# Side-chain variants of a minibinder against TsaE

The target was TsaE, a protein of tRNA threonylcarbamoyladenosine biosynthesis, from an unclassified Parcubacteria group bacterium. The site combined a helical surface of mixed hydrophobic and charged residues with neighbouring loops and arginine-bearing strands.

Target sequence: MAQNNINSLDDLRLFAKDFCAQLKPGTVVALVGPLGAGKTTLVQMIALELGITARVTSPTFALVKEYEVPNKARKISRMYHIDLYRLDRIDDDLGFEEYFADIDSVVFVEWAEKAKHILPASAVWLEILVKNNSKNGVRSRFFGNKKNDS

Starting minibinder, 91 residues: MDYLGKNKKKYKKQIKYLKEVIKKHVKDKDKQDDLMIGAGTLLFIALERGFDDEQLKQVLVNFGEEVEFKSEEEKKDFIKDLKKIFDKVNQ

Predicted complex (target, then binder):
Amino acid sequence: MAQNNINSLDDLRLFAKDFCAQLKPGTVVALVGPLGAGKTTLVQMIALELGITARVTSPTFALVKEYEVPNKARKISRMYHIDLYRLDRIDDDLGFEEYFADIDSVVFVEWAEKAKHILPASAVWLEILVKNNSKNGVRSRFFGNKKNDS
Amino acid sequence: MDYLGKNKKKYKKQIKYLKEVIKKHVKDKDKQDDLMIGAGTLLFIALERGFDDEQLKQVLVNFGEEVEFKSEEEKKDFIKDLKKIFDKVNQ
């Protein structure tokens, strides 16, 4: 997945639309980036593109939230949203494999770097970087595939 | 800036209010711009999907709950003002 330079609302909208159009059932998306980098907002954008009208907020306390995708958009029936921010220890007994094995779903994992060892090798890794472009106050964001142990 | 595309005229006041709410609660100009881009994009996508005003209001509330503030009181005040953007009292 190519690196995308986001400088405007249109750039972000097109990125979200393009990313959603490429999603396939069974995809696990690992989100990496600093606190406040827009990881949850990106999940919210993709959820809207899939037609989800339910309240999409970070699942911090529940660890996992499940959303029904109306009309099986992109042949996807469910979206799982996982947030690992508050976990001190990640081990194989947390039960996440059932979400990763759900071939009718898409899974978004925030703070996924804490649990590389339990994510499938096929996971798509997106890193959100924030770079200060001081000209006219416009800030740049980069959403790109982070090359990891693949 | 065309945050809403085809719905520009209908929601022009709401977009103005959103900008004002962000400026009221967030003083860092870079953070203001980031929040405006994020919220504006979410509203644009929601409108393309046919969301009504109550659904758009909920989109903004969901967005606002993920914004970092120093205290929960500040976040609650921010969320309260976001809700008003679509309330009949503000129209």

The binder's second helix ran from target Arg139 and Arg141 across Leu12, Met45 and Leu48, while its third helix lay beside target Thr41, Gln44 and Thr57. All structures here, and all changes in binding, were computed rather than measured. Each variant was made from, and compared with, the best design so far, called the baseline.

## 1. Isoleucine 37 to leucine

Changing isoleucine 37 to leucine made predicted binding much stronger. In the binder's second helix, Ile37 had only grazed target Leu9 and Leu12, whereas leucine settled against both and against Ser8. Moving the branch away from the backbone probably improved the fit. Binder Tyr3 lost its contact with target Leu9, but Leu37 was carried forward.

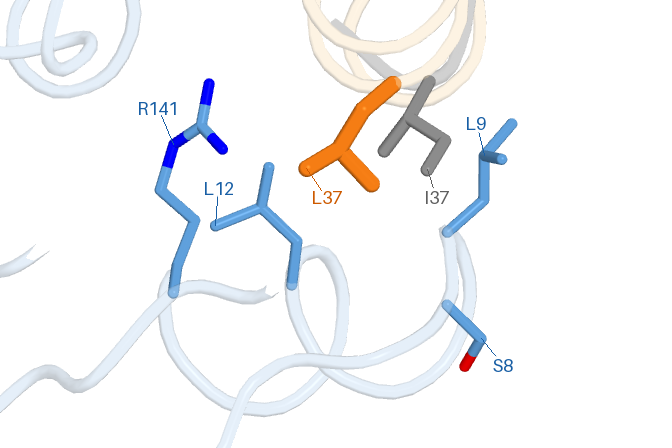
Isoleucine 37 (gray) to leucine (orange), with target Ser8, Leu9, Leu12 and Arg141 in blue. In every panel, a dashed line is a polar contact in that particular model; the description keeps to bonds found in a majority of the models.

## 2. Phenylalanine 63 to leucine

The mutation of phenylalanine 63 to leucine was predicted to weaken binding greatly. Both side chains, in the third helix, made only glancing contact with target Thr41 and Gln44. Elsewhere, binder Glu48 lost its salt bridge to target Arg13 and binder Val59 left target Leu48, suggesting that the ring helped position the helices.

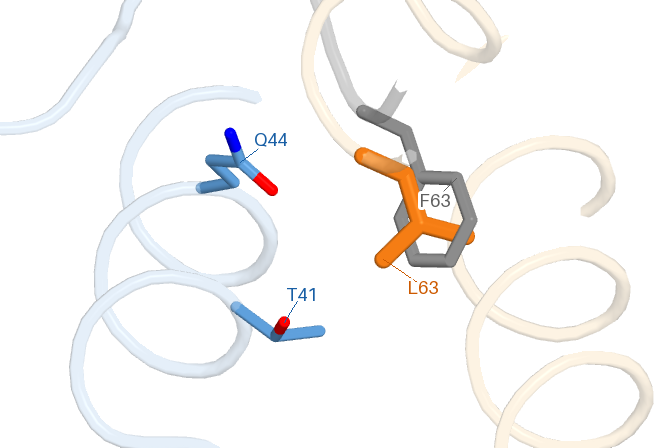
Phenylalanine 63 to leucine, beside target Thr41 and Gln44.

## 3. Leucine 37 to tryptophan

With leucine 37 changed to tryptophan, the design was expected to be a far weaker binder. Leucine had fitted against target Ser8, Leu9 and Leu12, but this variant could not be placed reliably. The indole was perhaps too large for that space.

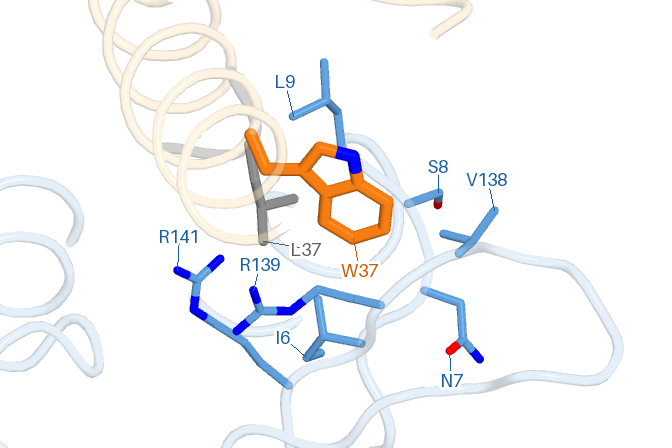
Leucine 37 to tryptophan, among target Ile6, Ser8, Leu9 and Arg141.

## 4. Phenylalanine 63 to valine

Mutating phenylalanine 63 to valine gave weaker predicted binding. Valine did not maintain the ring's light contacts with target Thr41 and Gln44. Binder Asn62 also lost its backbone hydrogen bond to target Gln44, although binder Gln58 gained contact with target Arg55. The third helix may have shifted.

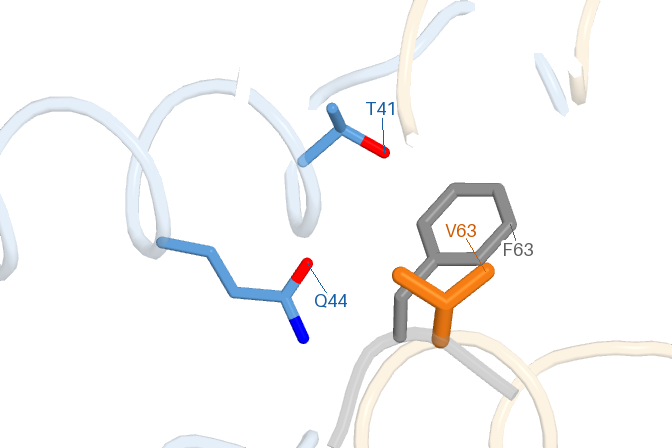
Phenylalanine 63 to valine, near target Thr41 and Gln44.

## 5. Glutamate 48 to tryptophan

Changing glutamate 48 to tryptophan was predicted to weaken binding sharply. Despite lying near target Glu49, this second-helix carboxylate had formed salt bridges with target Arg13 and Lys17. Tryptophan could supply neither, a plausible reason why no dependable binding arrangement emerged.

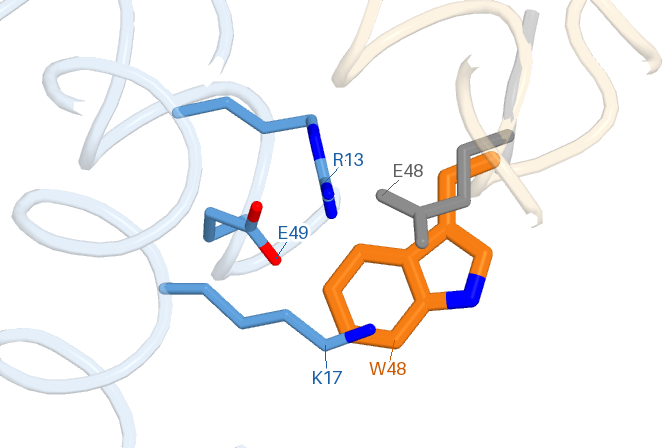
Glutamate 48 to tryptophan, overlaid on the baseline pose with target Arg13, Lys17 and Glu49.

## 6. Methionine 36 to tyrosine and phenylalanine 44 to tyrosine

Together, methionine 36 to tyrosine and phenylalanine 44 to tyrosine strengthened predicted binding. In the second helix, Tyr36 rested against target Leu9, which methionine had only brushed, and Tyr44 met target Leu9 and Asp10 where phenylalanine had met Arg13.

The binder's first helix also engaged: its Leu4 reached target Arg13, and its Lys8 formed a salt bridge with target Asp10, albeit near the like-charged Arg13. Neither mutation could be credited alone, and both entered the baseline.

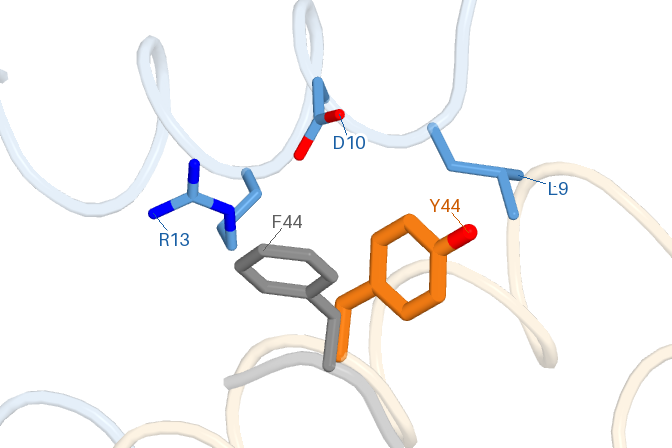
Phenylalanine 44 to tyrosine, with target Leu9, Asp10 and Arg13.

## 7. Alanine 46 to arginine

The alanine 46 to arginine variant was expected to bind much more weakly. This second-helix alanine had just reached target Leu48, and with arginine the binder's placement became uncertain. A long, charged side chain was probably hard to accommodate beside that hydrophobic residue.

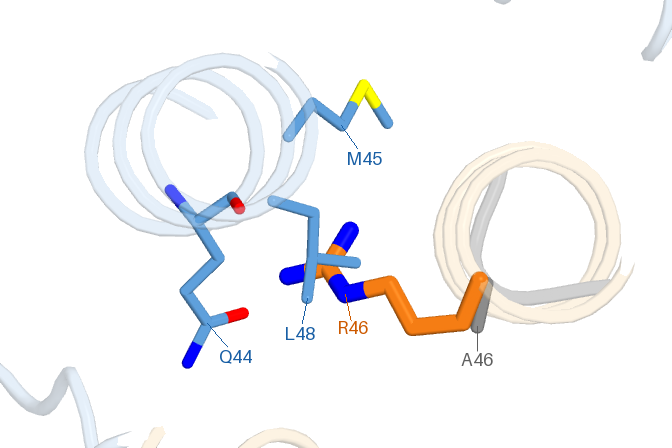
Alanine 46 to arginine, overlaid on the baseline pose with target Gln44, Met45 and Leu48.

## 8. Leucine 37 to isoleucine and glutamate 66 to asparagine

Combining leucine 37 to isoleucine with glutamate 66 to asparagine weakened predicted binding. In this baseline, Leu37 contacted target Ile6, Ser8, Leu9, Leu12 and Arg141; isoleucine kept only Leu12. In the third helix, Asn66 retained target Thr40 but lost glutamate's contacts with Thr57 and Ser58. The contacts of binder Leu4 and Lys8 disappeared too. The result agreed with the earlier preference for leucine, though asparagine's share remained unknown.

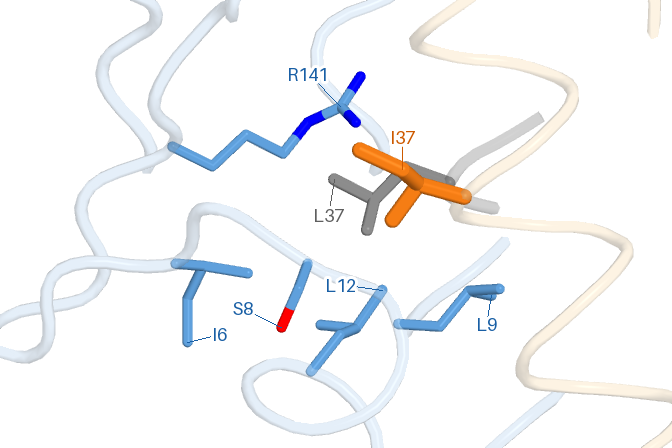
Leucine 37 to isoleucine, among target Ile6, Ser8, Leu9, Leu12 and Arg141.

## 9. Glutamate 66 to isoleucine

Mutating glutamate 66 to isoleucine was predicted to strengthen binding. Glutamate had lain against target Thr40, Thr57 and Ser58, hydrogen bonding to the Ser58 backbone. Isoleucine gave up Ser58 but added target Thr41 and Gln44. Nonpolar contact with the threonine methyl groups may have outweighed the lost bond. Ile66 joined the baseline.

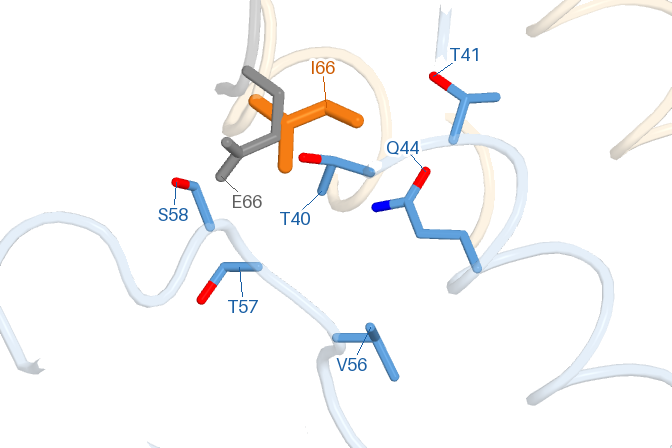
Glutamate 66 to isoleucine, with target Thr40, Thr41, Gln44, Thr57 and Ser58.

## 10. Threonine 41 to phenylalanine

Changing binder threonine 41 to phenylalanine left predicted binding far weaker. From the middle of the second helix, threonine had hydrogen bonded to the backbone of target Leu9 and nestled against Leu12, Arg13 and Met45. The variant had no trustworthy placement, possibly because it both removed the hydroxyl and crowded the interface.

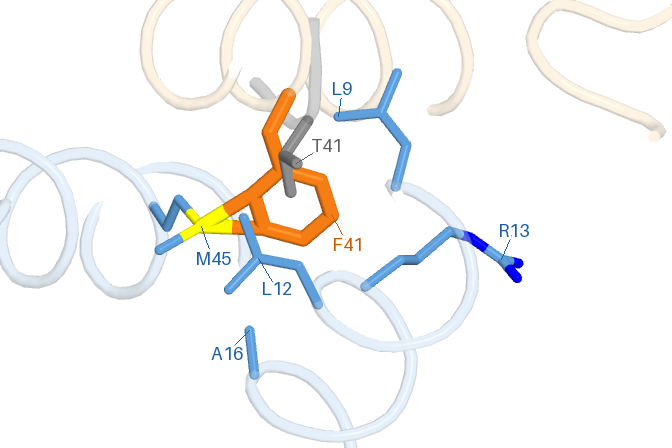
Binder threonine 41 to phenylalanine, facing target Leu9, Leu12, Arg13 and Met45.

## 11. Phenylalanine 63 to isoleucine

Phenylalanine 63 to isoleucine was expected to yield a much weaker binder. The ring now rested on target Thr41, whereas isoleucine found no lasting partner. Binder Lys8 and Tyr44 lost target Asp10, and binder Ile66 lost target Thr40, while binder Asp33 gained contacts around target Gly137. Such scattered changes suggested that the binder sat differently.

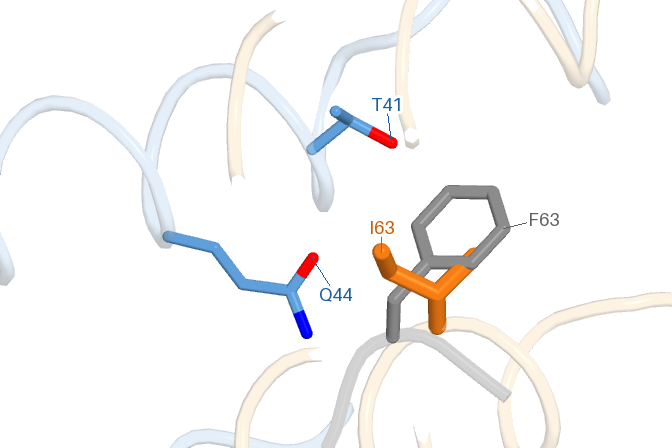
Phenylalanine 63 to isoleucine, beside target Thr41 and Gln44.

## 12. Isoleucine 45 to lysine

After the mutation of isoleucine 45 to lysine, predicted binding was much weaker. This second-helix isoleucine had sat among target Arg13, Met45, Leu48 and Glu49. No reliable complex emerged with lysine, whose charge would probably have been partly buried against the methionine and leucine.

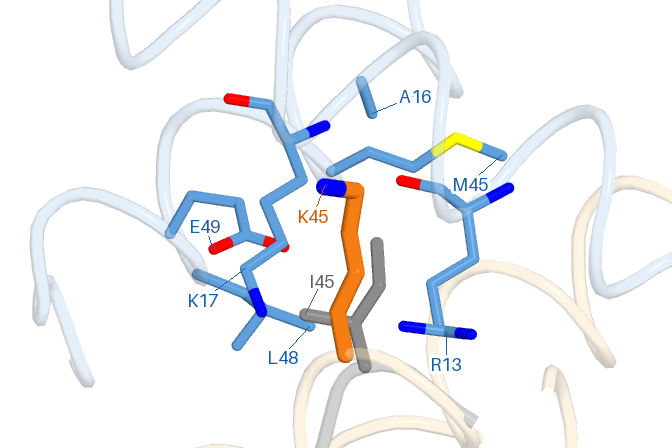
Isoleucine 45 to lysine, overlaid on the baseline pose with target Arg13, Met45, Leu48 and Glu49.

## 13. Leucine 42 to proline

Changing leucine 42 to proline was predicted to weaken binding severely. Leucine had covered target Thr41, Gln44, Met45 and Leu48, and the variant's position was unresolved. Proline offers less surface and lacks a backbone amide hydrogen, so it may have disrupted both the packing and the second helix.

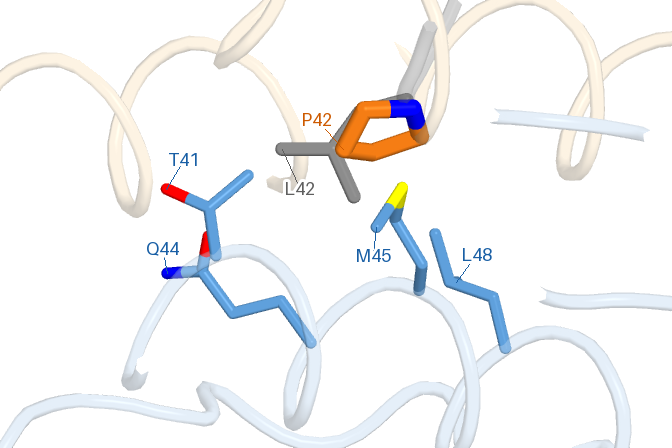
Leucine 42 to proline, facing target Thr41, Gln44, Met45 and Leu48.

## 14. Valine 59 to leucine and phenylalanine 63 to histidine

Pairing valine 59 to leucine with phenylalanine 63 to histidine gave much weaker predicted binding. In the third helix, Leu59 kept the contact with target Leu48, while His63 kept target Thr41 and added a hydrogen bond to Gln44. These local contacts did not explain the result, although binder Leu4, Lys8 and Leu37 lost contacts farther away. The mutations' effects could not be separated.

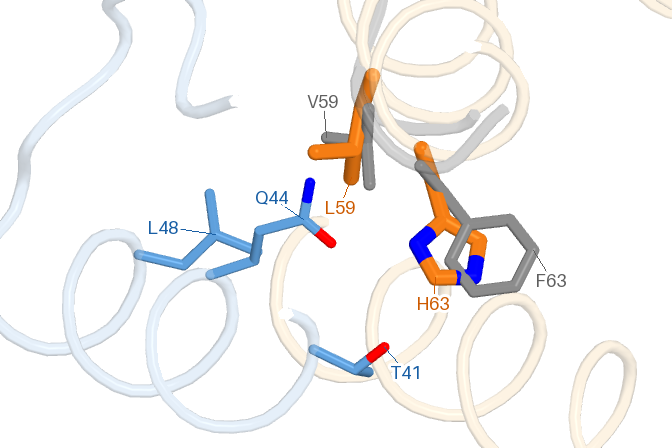
Valine 59 to leucine and phenylalanine 63 to histidine, with target Thr41, Gln44 and Leu48.

## 15. Aspartate 34 to tryptophan

The aspartate 34 to tryptophan variant was expected to be a weaker binder. This second-helix aspartate had formed salt bridges with target Arg139 and Arg141. Tryptophan instead lay against target Leu12, Ala37, Gly38, Arg141 and Phe143, and binder Thr41 lost its hydrogen bond to target Leu9. The added packing apparently failed to compensate, even with a new salt bridge from binder Asp30 to target Arg141.

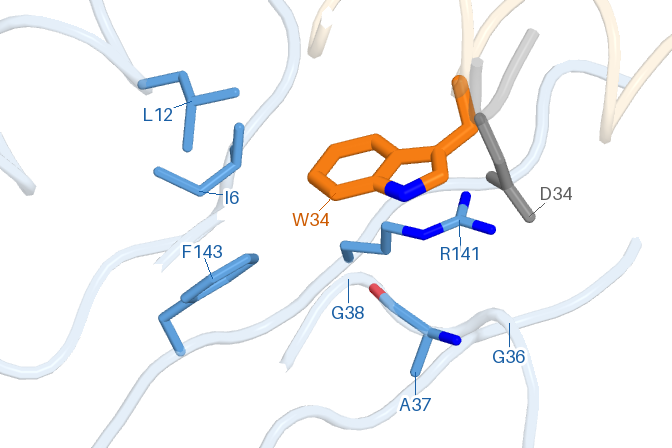
Aspartate 34 to tryptophan, among target Leu12, Ala37, Gly38, Arg141 and Phe143.

## 16. Aspartate 33 to asparagine

Mutating aspartate 33 to asparagine weakened predicted binding. Both side chains merely skimmed the target around Arg139, but nearby in the second helix, Asp30 lost its salt bridge to that arginine. Binder Leu4 and Lys8 also lost contacts. The negative charge may have helped orient the binder without close contact.

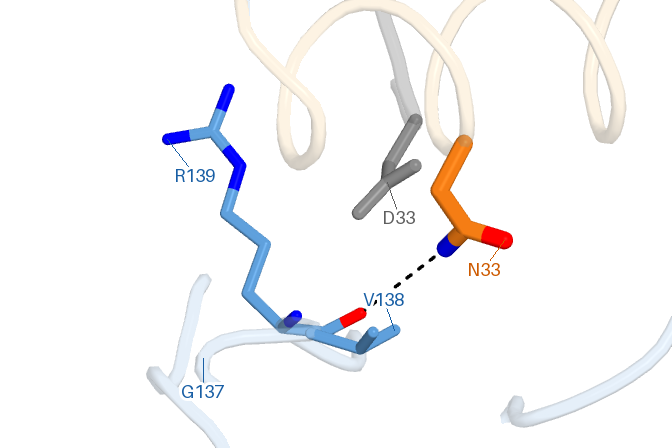
Aspartate 33 to asparagine, near target Gly137, Val138 and Arg139.

## 17. Phenylalanine 63 to proline

With phenylalanine 63 changed to proline, predicted binding was far weaker. The ring that had met target Thr41 was gone, and the binder could not be positioned with confidence. Proline may also have distorted the third helix.

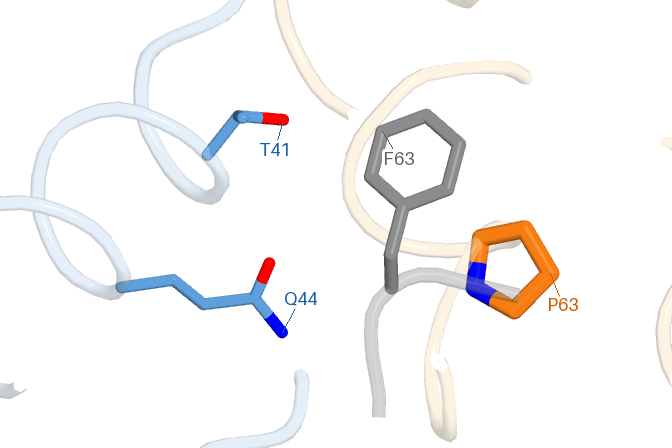
Phenylalanine 63 to proline, overlaid on the baseline pose with target Thr41 and Gln44.

## 18. Aspartate 34 to leucine and leucine 42 to valine

Aspartate 34 to leucine, together with leucine 42 to valine, was predicted to weaken binding greatly. The first removed the charge that had paired with target Arg139 and Arg141; the second shortened a side chain that had reached target Met45 and Leu48. The modelled complex was unreliable, and either mutation or both could have been responsible.

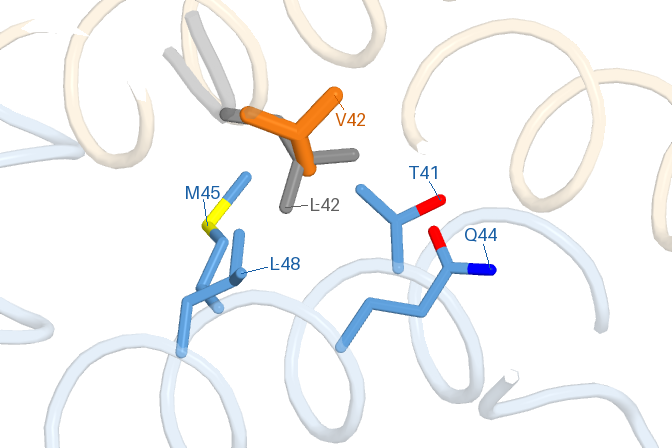
Leucine 42 to valine, facing target Thr41, Gln44, Met45 and Leu48.

## The best design and what the target favored

Variant 9 was the best overall, with much stronger predicted binding than the start. It carried methionine 36 to tyrosine, isoleucine 37 to leucine, phenylalanine 44 to tyrosine and glutamate 66 to isoleucine.

Final sequence: MDYLGKNKKKYKKQIKYLKEVIKKHVKDKDKQDDLYLGAGTLLYIALERGFDDEQLKQVLVNFGEIVEFKSEEEKKDFIKDLKKIFDKVNQ

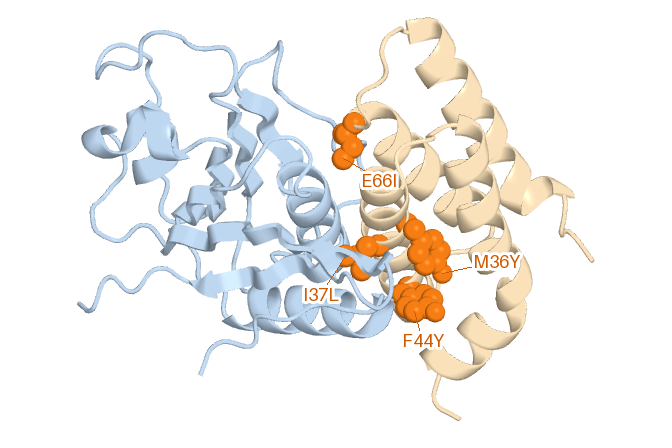
The final complex, with the target pale blue, the binder pale orange and side chains that differ from the start as orange spheres.

The predictions favored a closely fitted second helix on the binder: Leu37 against target Leu9 and Leu12, a small hydrogen-bonding threonine at 41, and aliphatic Leu42 and Ile45 over target Met45 and Leu48. Acidic residues flanked this core, with binder Asp33 and Asp34 toward target Arg139 and Arg141, and binder Glu48 toward target Arg13 and Lys17. Tyrosines at binder positions 36 and 44 were favored as a pair. In the third helix, isoleucine suited position 66, and phenylalanine outperformed every alternative tried at 63 despite its modest direct contact.

The predictions argued against bulky aromatics at binder positions 34, 37, 41 and 48, positive charges at 45 and 46, and proline within either helix. Extra contacts did not ensure stronger predicted binding when established interactions were lost along the way.